This site on a NIPSNAP protein from Bacillota poses a mixed chemical problem. Aromatic and aliphatic side chains lie among acidic and other polar groups, spread over helices, strands and loops. A binder must cover the greasy surfaces without leaving buried polar groups short of partners.

Target sequence: MEDADAVYRFHYRSSLKKEYGAAEIKVALEECQAILGRFIAEGKIMTAALYHHRQLLFFYYECIGDELKPEQLLKSLSPHLELWPGQEELREWVDMYPIFYHALPQGKQDWARPKAPELRRGRIAFLKPEKLFSYVYHHQALVDEGLWYGDKYQFIALHENILFSYFEEPKTITNLQGDLAKPSQAIQEWLKAGPEDHFIHLPEGKGENFMFIPAYFALGQS

Starting design, a helical minibinder of 66 residues: EDYEERKEIYEKLNRLYSGGGSERENVRKFYQSLMSVLDEKNLSEEDREHAEKLIKLLKRRLERFR

Backbone model:
């Protein structure tokens, strides 16, 4: 709590009410970007990106020092959002659990991008319900082993049977152990489990497990 | 029909989960959510096996955060 350089990662989803599309929320999106831009300039947010697929929204952001809520960052969107069940009150944004990543932030200096990324990619996938626990276990086993490598800033986050993934290009290749020469046993177990068989393949995804989705915005420090 | 029963499991898991922005808090909260769904009658033997392995893995990780 007293670590002003701590970096916190947040992964949320929501949905627009059916009557709203990009045109109807344009002003709200501009206001959200202005608010986020100020937080970035103040050094309170490092990265913030909002992706969409039809009515689905996926919001990823990184806080420095203080944890900020999506309702304060994206408040102009609130009138346009469907509400979700919560413990005491309805929620505008639902937490997604990060089941997979290649690195964890060790502070502001560690997590800073030495060079601004060219692209901040967002992707989604849909799991077969009967494969949910298999998928989560194998990806958590990869994290626990810490040897599988990929983009430092990548994650896969879960809510219900929906996966939301993010990564940057060009990639900063790393793993949690910091040893790229050591082979991963956990990846072999995942491959034996039949990765392809875990997914519902949507027509617009063209047979791919994950499909890329557009951003309404993707912001970061320059 | 089978999706509806699994949906209740997913909703319990998500209702109890509220991320904290750090791996420690995320793992702790997710571990608690998983423990709450282990006895659900809709878990297949395969799902229970994976869930139990996952629980052991997360518990071990939590002990390392101490």
């Amino acid at each position: 709590m007293e670590d002003a350089d701590a970096v916190y990662r947040f992964h949320y989803r929501s949905s627009l009410k059916k009557e709203y599309g990009a045109a109807e929320i344009k002003v709200a999106l501009e206001e959200c970007q202005a608010i986020l831009g100020r937080f970035i300039a103040e050094g309170k947010i490092m990265t913030a990106a909002l992706y969409h697929h039809r009515q689905l929204l996926f919001f990823y952001y990184e806080c420095i020092g203080d944890e900020l809520k999506p309702e304060q960052l994206l408040k102009s969107l609130s009138p346009h959002l469907e509400l979700w069940p919560g413990q005491e009150e309805l929620r505008e944004w639902v937490d997604m659990y990060p089941i997979f990543y290649h690195a964890l932030p060790q502070g502001k200096q560690d997590w800073a991008r030495p060079k601004a990324p060219e692209l901040r990619r967002g992707r989604i996938a849909f799991l077969k319900p009967e494969k949910l626990f298999s998928y989560v276990y194998h990806h958590q086993a990869l994290v626990d082993e810490g040897l599988w490598y990929g983009d430092k800033y990548q994650f896969i986050a879960l809510h219900e049977n929906i996966l939301f993934s993010y990564f940057e290009e060009p990639k900063t290749i790393t793993n949690l152990q910091g040893d790229l020469a050591k082979p991963s046993q956990a990846i072999q177990e995942w491959l034996k489990a039949g990765p392809e068989d875990h997914f519902i393949h949507l027509p617009e995804g063209k047979g791919e497990n994950f499909m890329f989705i557009p951003a309404y915005f993707a912001l970061g420090q320059s | 029909e089978d999706y509806e029963e699994r949906k209740e499991i997913y909703e319990k898991l998500n209702r109890l989960y509220s991320g904290g922005g750090s791996e420690r808090e995320n793992v702790r909260k997710f571990y608690q959510s998983l423990m709450s769904v282990l006895d659900e009658k809709n878990l297949s033997e395969e799902d229970r096996e994976h869930a139990e392995k996952l629980i052991k893995l997360l518990k071990r990780r939590l002990e390392r955060f101490r």

All structures and binding outcomes here are computational estimates, and none has been measured. Each step mutates the template, meaning the best design so far. Residues belong to the binder unless identified as the target's.

## Step 1: Position 57

What does L57->F do in helix 3?

Result: It ranks worse, and the template stays. L57 lies against target Q140, A141 and D144, whereas phenylalanine trades target Q140 for Y137. The rigid ring may fit this helical surface less well than leucine.

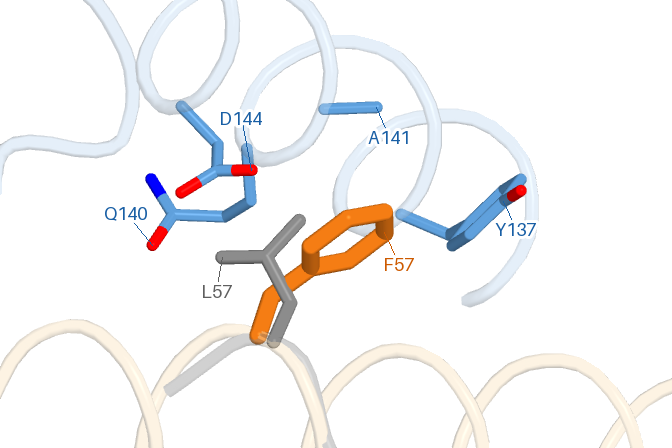
L57->F beside target Y137, Q140, A141 and D144, with the old side chain gray, the new one orange and target residues blue. In every panel, a dashed line is a polar contact in that particular model; the text follows the consensus of the predictions, so the two can differ.

## Step 2: Positions 21 and 53

How do G21->F in the loop after helix 1 and K53->I in helix 3 fare?

Result: The pair comes out far behind in the prediction and is dropped. F21 touches target E67 but loses glycine's backbone hydrogen bond to target R9. I53 still meets target Y137, although isoleucine suits helices less well than lysine. Either mutation could be responsible.

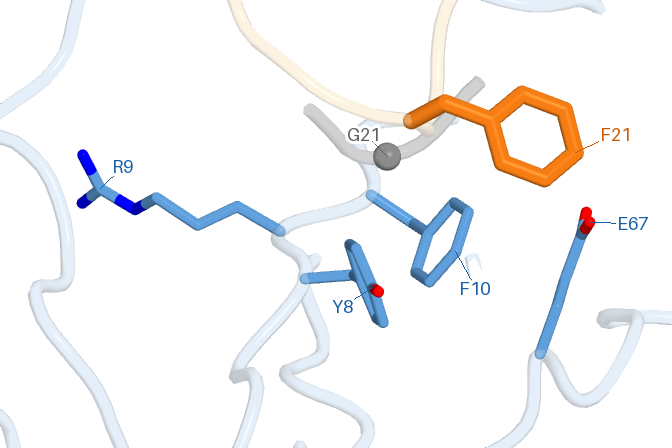
G21->F near target Y8, R9, F10 and E67.

## Step 3: Positions 21 and 26

What follows from G21->K in the loop with N26->R in helix 2?

Result: The design ranks better and becomes the template. K21 gives up the backbone bond to target R9 but rests against target Y8, F10 and E67. R26 keeps asparagine's contacts with target Y97 and P98 and hydrogen-bonds to the backbone of target R9. The long side chains may cooperate, one covering new surface while the other secures the strand, but neither is tested alone.

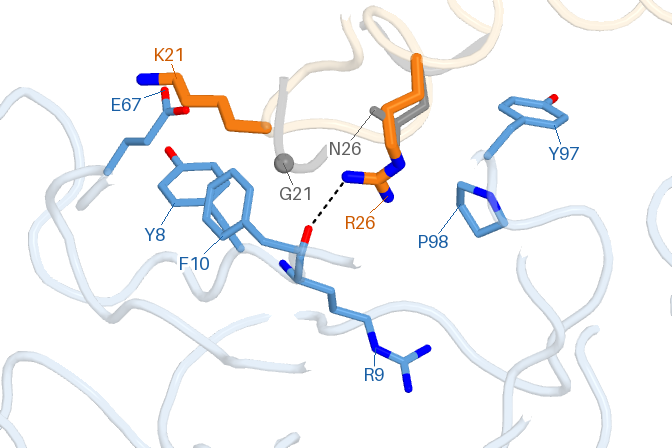
G21->K and N26->R with target Y8, R9, F10, E67, Y97 and P98.

## Step 4: Positions 21 and 61

What happens with K21->V in the loop and R61->N in helix 3?

Result: This is a far poorer predicted binder, so the template stands. V21 loses target F10. R61 hydrogen-bonds to target Y101 and Q140, while N61 only grazes target D144. Shorter reach at either position could explain the drop.

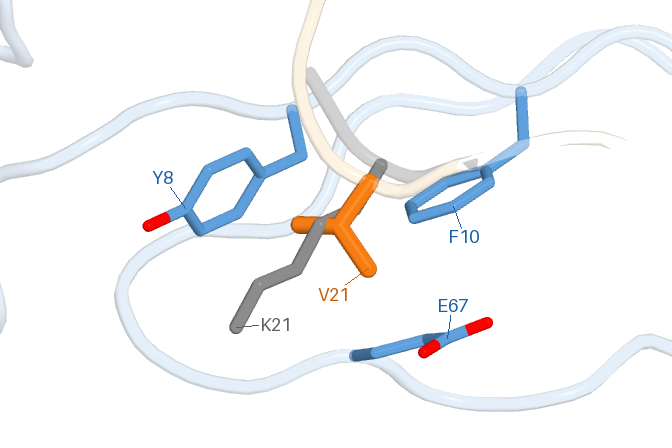
K21->V beside target Y8, F10 and E67.

## Step 5: Positions 15 and 34

How does the design respond to R15->K in helix 1 and L34->R in helix 2?

Result: The pair is predicted to be deleterious and is not kept. R15 sits against target P85 and G86, but lysine merely brushes that loop. R34 gives up leucine's contact with target F133. Both mutations loosen packing, so either may contribute.

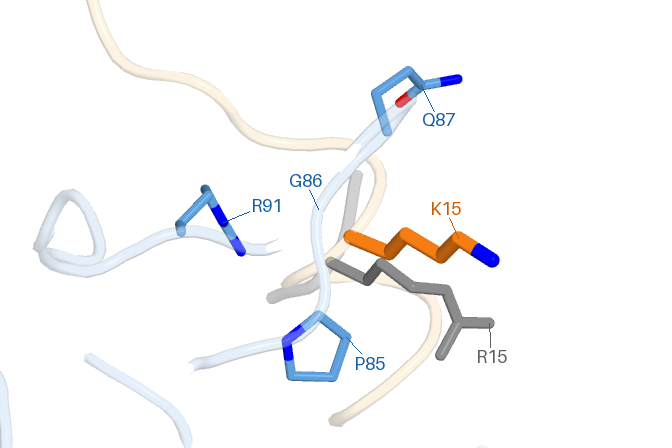
R15->K near target P85, G86, Q87 and R91.

## Step 6: Position 30

What is the effect of F30->V in helix 2?

Result: The variant is inferior by the score, and F30 stays. Phenylalanine spans target Y97 and V136, while valine reaches only the tyrosine. The smaller side chain probably leaves this hydrophobic patch less well filled.

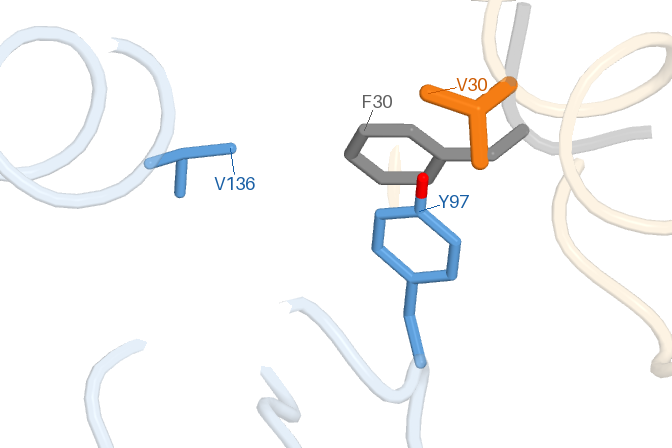
F30->V with target Y97 and V136.

## Step 7: Positions 6 and 30

Where do R6->H in helix 1 and F30->Y in helix 2 leave the design?

Result: It ranks about the same, and the template is unchanged. Like arginine, H6 contacts target P129 and E130. Y30 keeps target Y97 but loses V136, just as valine does, which suggests that aromatic bulk matters more here than that particular contact.

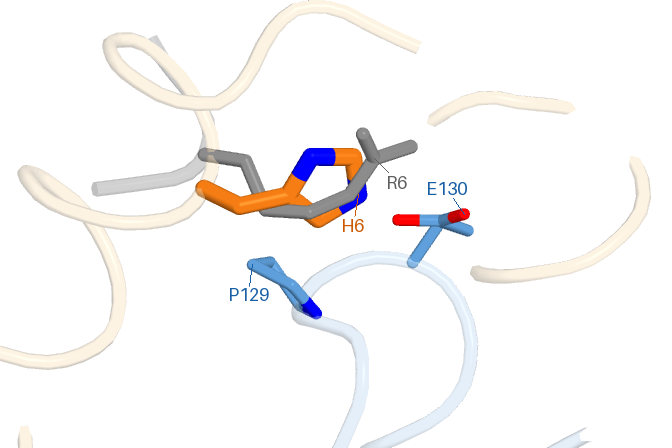
R6->H beside target P129 and E130.

## Step 8: Position 64

What does R64->F do near the end of helix 3?

Result: It is predicted to be neutral and is not adopted. The salt bridge to target D144 disappears, and phenylalanine finds no lasting partner. That bridge seems dispensable, perhaps because R60 also pairs with the same aspartate.

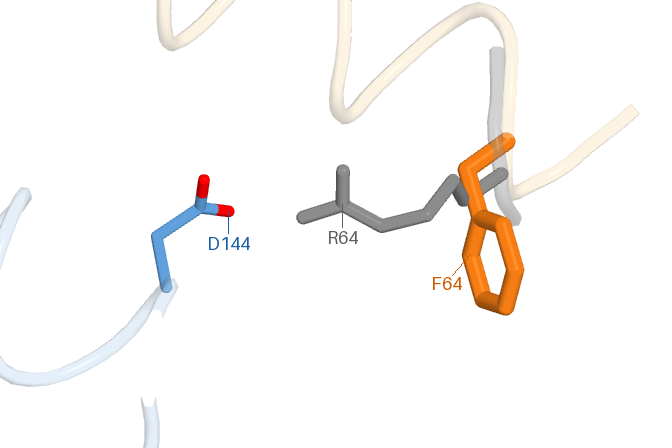
R64->F near target D144.

## Step 9: Position 53

How does K53->L in helix 3 compare?

Result: The prediction puts it about level, so K53 remains. Both side chains lie against target Y137, which L57 now touches too. Lysine probably contributes through its hydrocarbon stem, a role that leucine can fill.

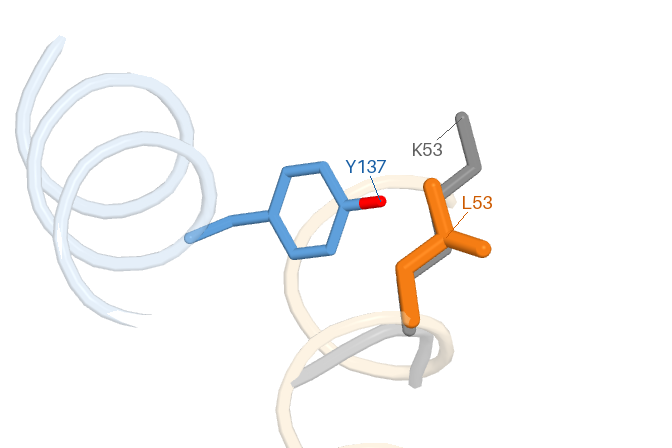
K53->L beside target Y137.

## Step 10: Position 46

What comes of E46->I early in helix 3?

Result: The ranking hardly moves, and the template holds. Glutamate only skims target K131, and isoleucine makes no persistent contact, consistent with a position at the fringe of the interface.

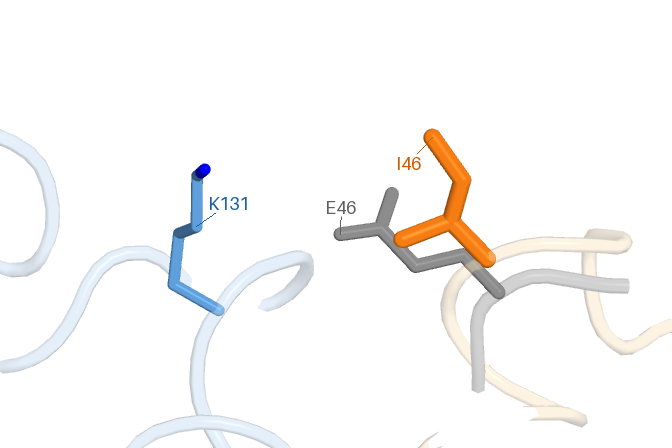
E46->I near target K131.

## Step 11: Positions 57 and 61

What happens when helix 3 takes L57->F and R61->P?

Result: The design ranks far worse and is discarded. F57 keeps leucine's contacts and adds target Y137, but P61 loses the hydrogen bonds to target Y101 and Q140. Proline may also distort the helix. L57->F ranks worse alone in the starting design, so both may share the cost.

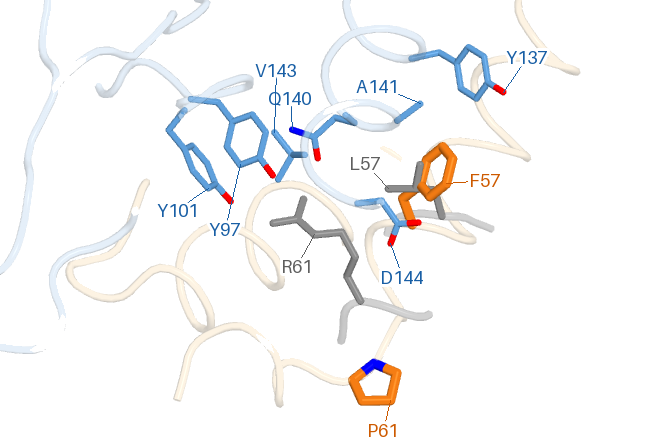
L57->F and R61->P with target Y101, Y137, Q140, A141 and D144.

## Step 12: Position 54

How does L54->K in helix 3 fare?

Result: It falls far behind in the prediction, and L54 is retained. Leucine nestles among target V136, Y137 and Q140. The mutant cannot be placed reliably on the target, so its contacts are unknown, but burying a charge here is probably costly.

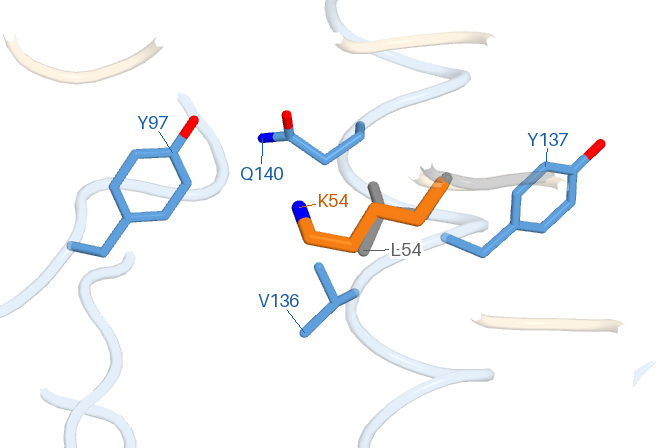
L54->K with target Y97, V136, Y137 and Q140.

## Step 13: Positions 19 and 53

What do G19->K in the loop and K53->I in helix 3 do together?

Result: They are predicted to be strongly deleterious, and neither is kept. K19 turns a glancing contact with target D95 into a salt bridge, and I53 stays on target Y137. However, Y3 and Y10 lose their hold on target P129. Replacing a flexible glycine may displace helix 1, though isoleucine, also present in step 2, could be at fault.

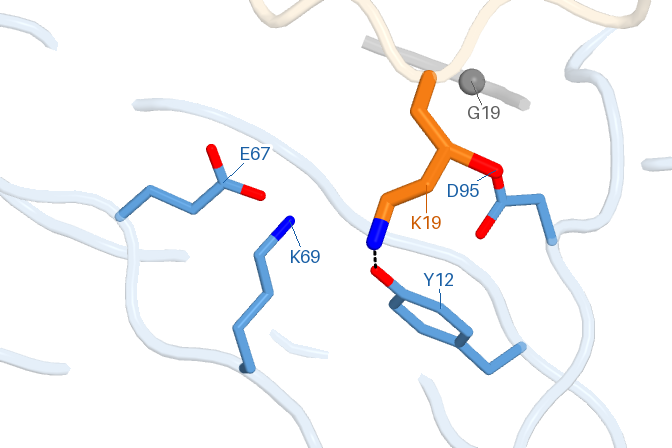
G19->K near target Y12, E67, K69 and D95.

## Step 14: Positions 30 and 57

What is the outcome of F30->V in helix 2 with L57->Y in helix 3?

Result: The variant is far inferior by the score and is set aside. No trustworthy bound arrangement emerges, so new contacts cannot explain it. Steps 1 and 6 suggest that lost bulk beside target Y97 and an added ring near target A141 may compound.

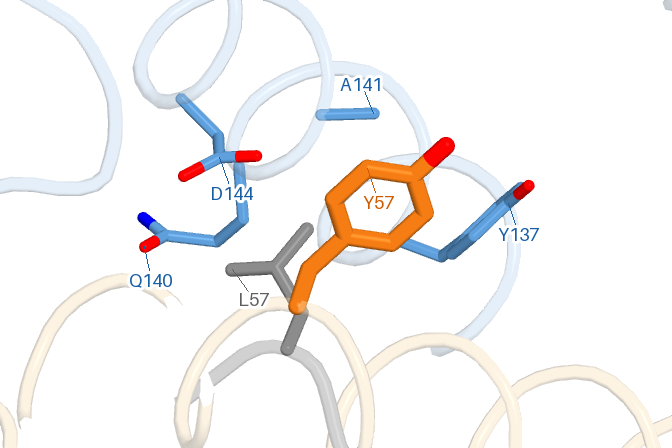
L57->Y with target Y137, Q140, A141 and D144.

## Step 15: Positions 27 and 28

How do V27->T and R28->L in helix 2 affect the ranking?

Result: The pair is roughly neutral in the prediction and is not carried forward. Position 27 only brushes target Y97 either way, and position 28 has no stable partner. R61 loses contact with target Y101 and D144 at no evident cost.

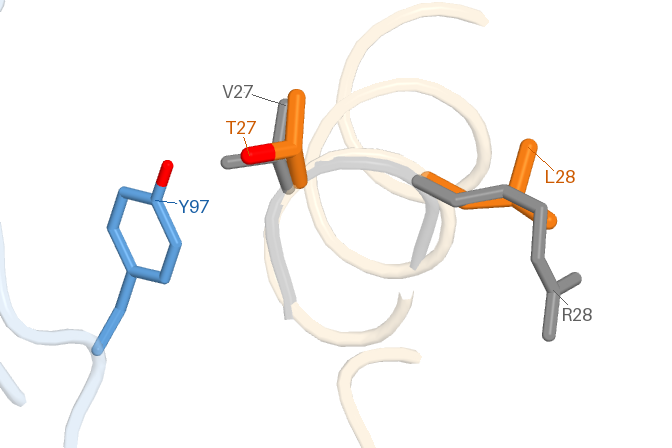
V27->T and R28->L near target Y97.

## Step 16: Positions 30 and 61

What follows from F30->W in helix 2 and R61->D in helix 3?

Result: They give a poorer predicted binder, leaving the template in place. W30 keeps target Y97 and exchanges target V136 for L158. D61 loses arginine's hydrogen bonds and puts a negative charge beside target D144. Repulsion is a plausible cause, but tryptophan's share is unknown.

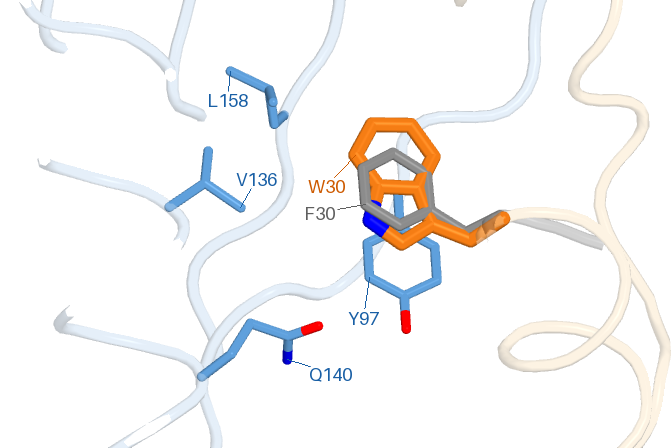
F30->W with target Y97, V136, Q140 and L158.

## Step 17: Positions 23 and 27

What happens when helix 2 carries E23->W and V27->I?

Result: The design ranks much worse and is dropped. W23 still touches target Y101 and L104 and adds P98, but lacks glutamate's hydrogen bond to target Y101. I27, like valine, scarcely reaches target Y97. The missing bond may matter, as may contacts lost along helix 1, but the mutations' effects cannot be separated.

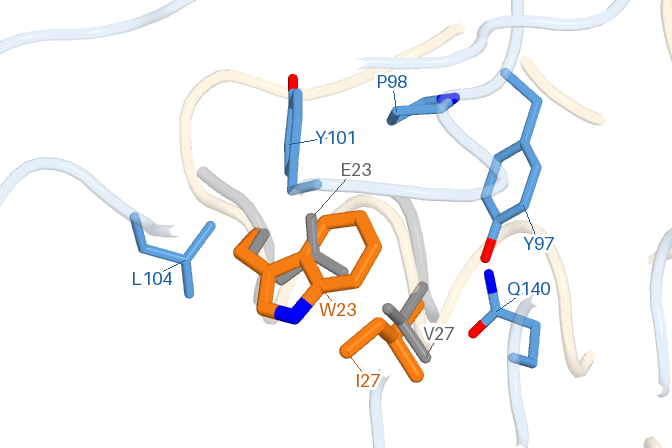
E23->W and V27->I with target Y97, P98, Y101 and L104.

## Step 18: Position 14

What does N14->F do in helix 1?

Result: It comes out ahead in the prediction and becomes the template. F14 keeps the backbone hydrogen bond to target R91 and the packing against target H159 and E160. It gives up asparagine's bond to the backbone of target E160 but reaches target L158. The added hydrophobic contact probably outweighs the lost bond.

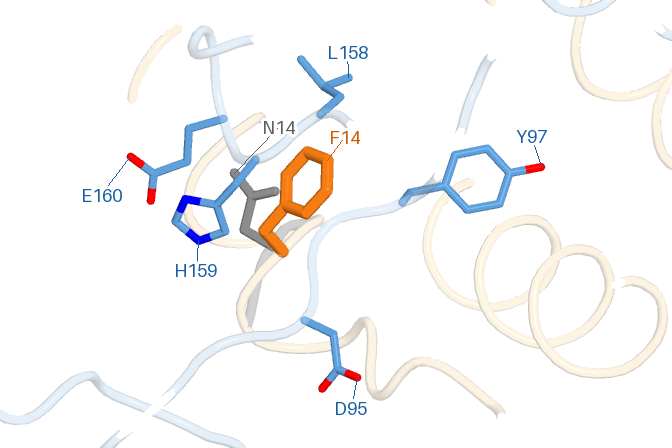
N14->F with target D95, Y97, L158, H159 and E160.

## What this target wants

The best design carries N14->F, G21->K and N26->R, and ranks far better than the start, with a confidently predicted interface.

Its sequence: EDYEERKEIYEKLFRLYSGGKSERERVRKFYQSLMSVLDEKNLSEEDREHAEKLIKLLKRRLERFR

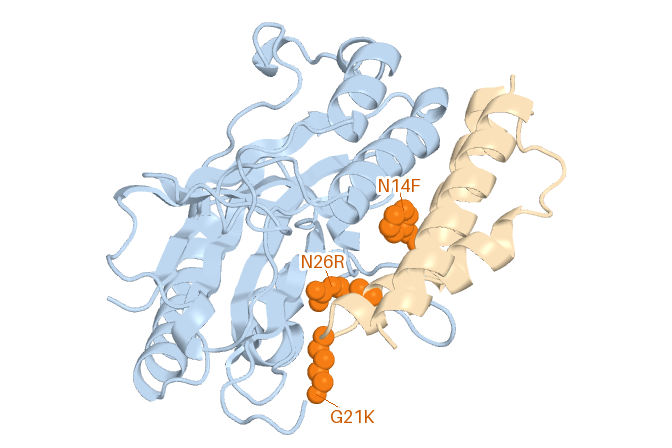
The whole final complex, with the target pale blue, the binder pale orange and side chains that differ from the start as orange spheres.

The predictions favor a hydrophobic center with closely fitted side chains: phenylalanine at 14 against target L158 and H159, phenylalanine or perhaps tyrosine at 30 on target Y97, and leucines at 54 and 57 along the target helix from V136 to D144. Y10, L34 and H50 help cover target F133, while either lysine or leucine at 53 suits target Y137.

Around that center they favor long polar side chains, although the evidence comes from paired mutations. K21 and R26 together engage target Y8 through F10, E23 bonds to target Y101, and R61 reaches target Q140 beside the acidic D144. Positions 6, 27, 28, 46 and 64 tolerate the replacements tried.

The predictions argue against lysine at 54, valine at 30 and an aromatic ring at 57. With less certainty, they also disfavor arginine at 34, tryptophan at 23, isoleucine at 53, lysine at 19, and asparagine, aspartate or proline at 61.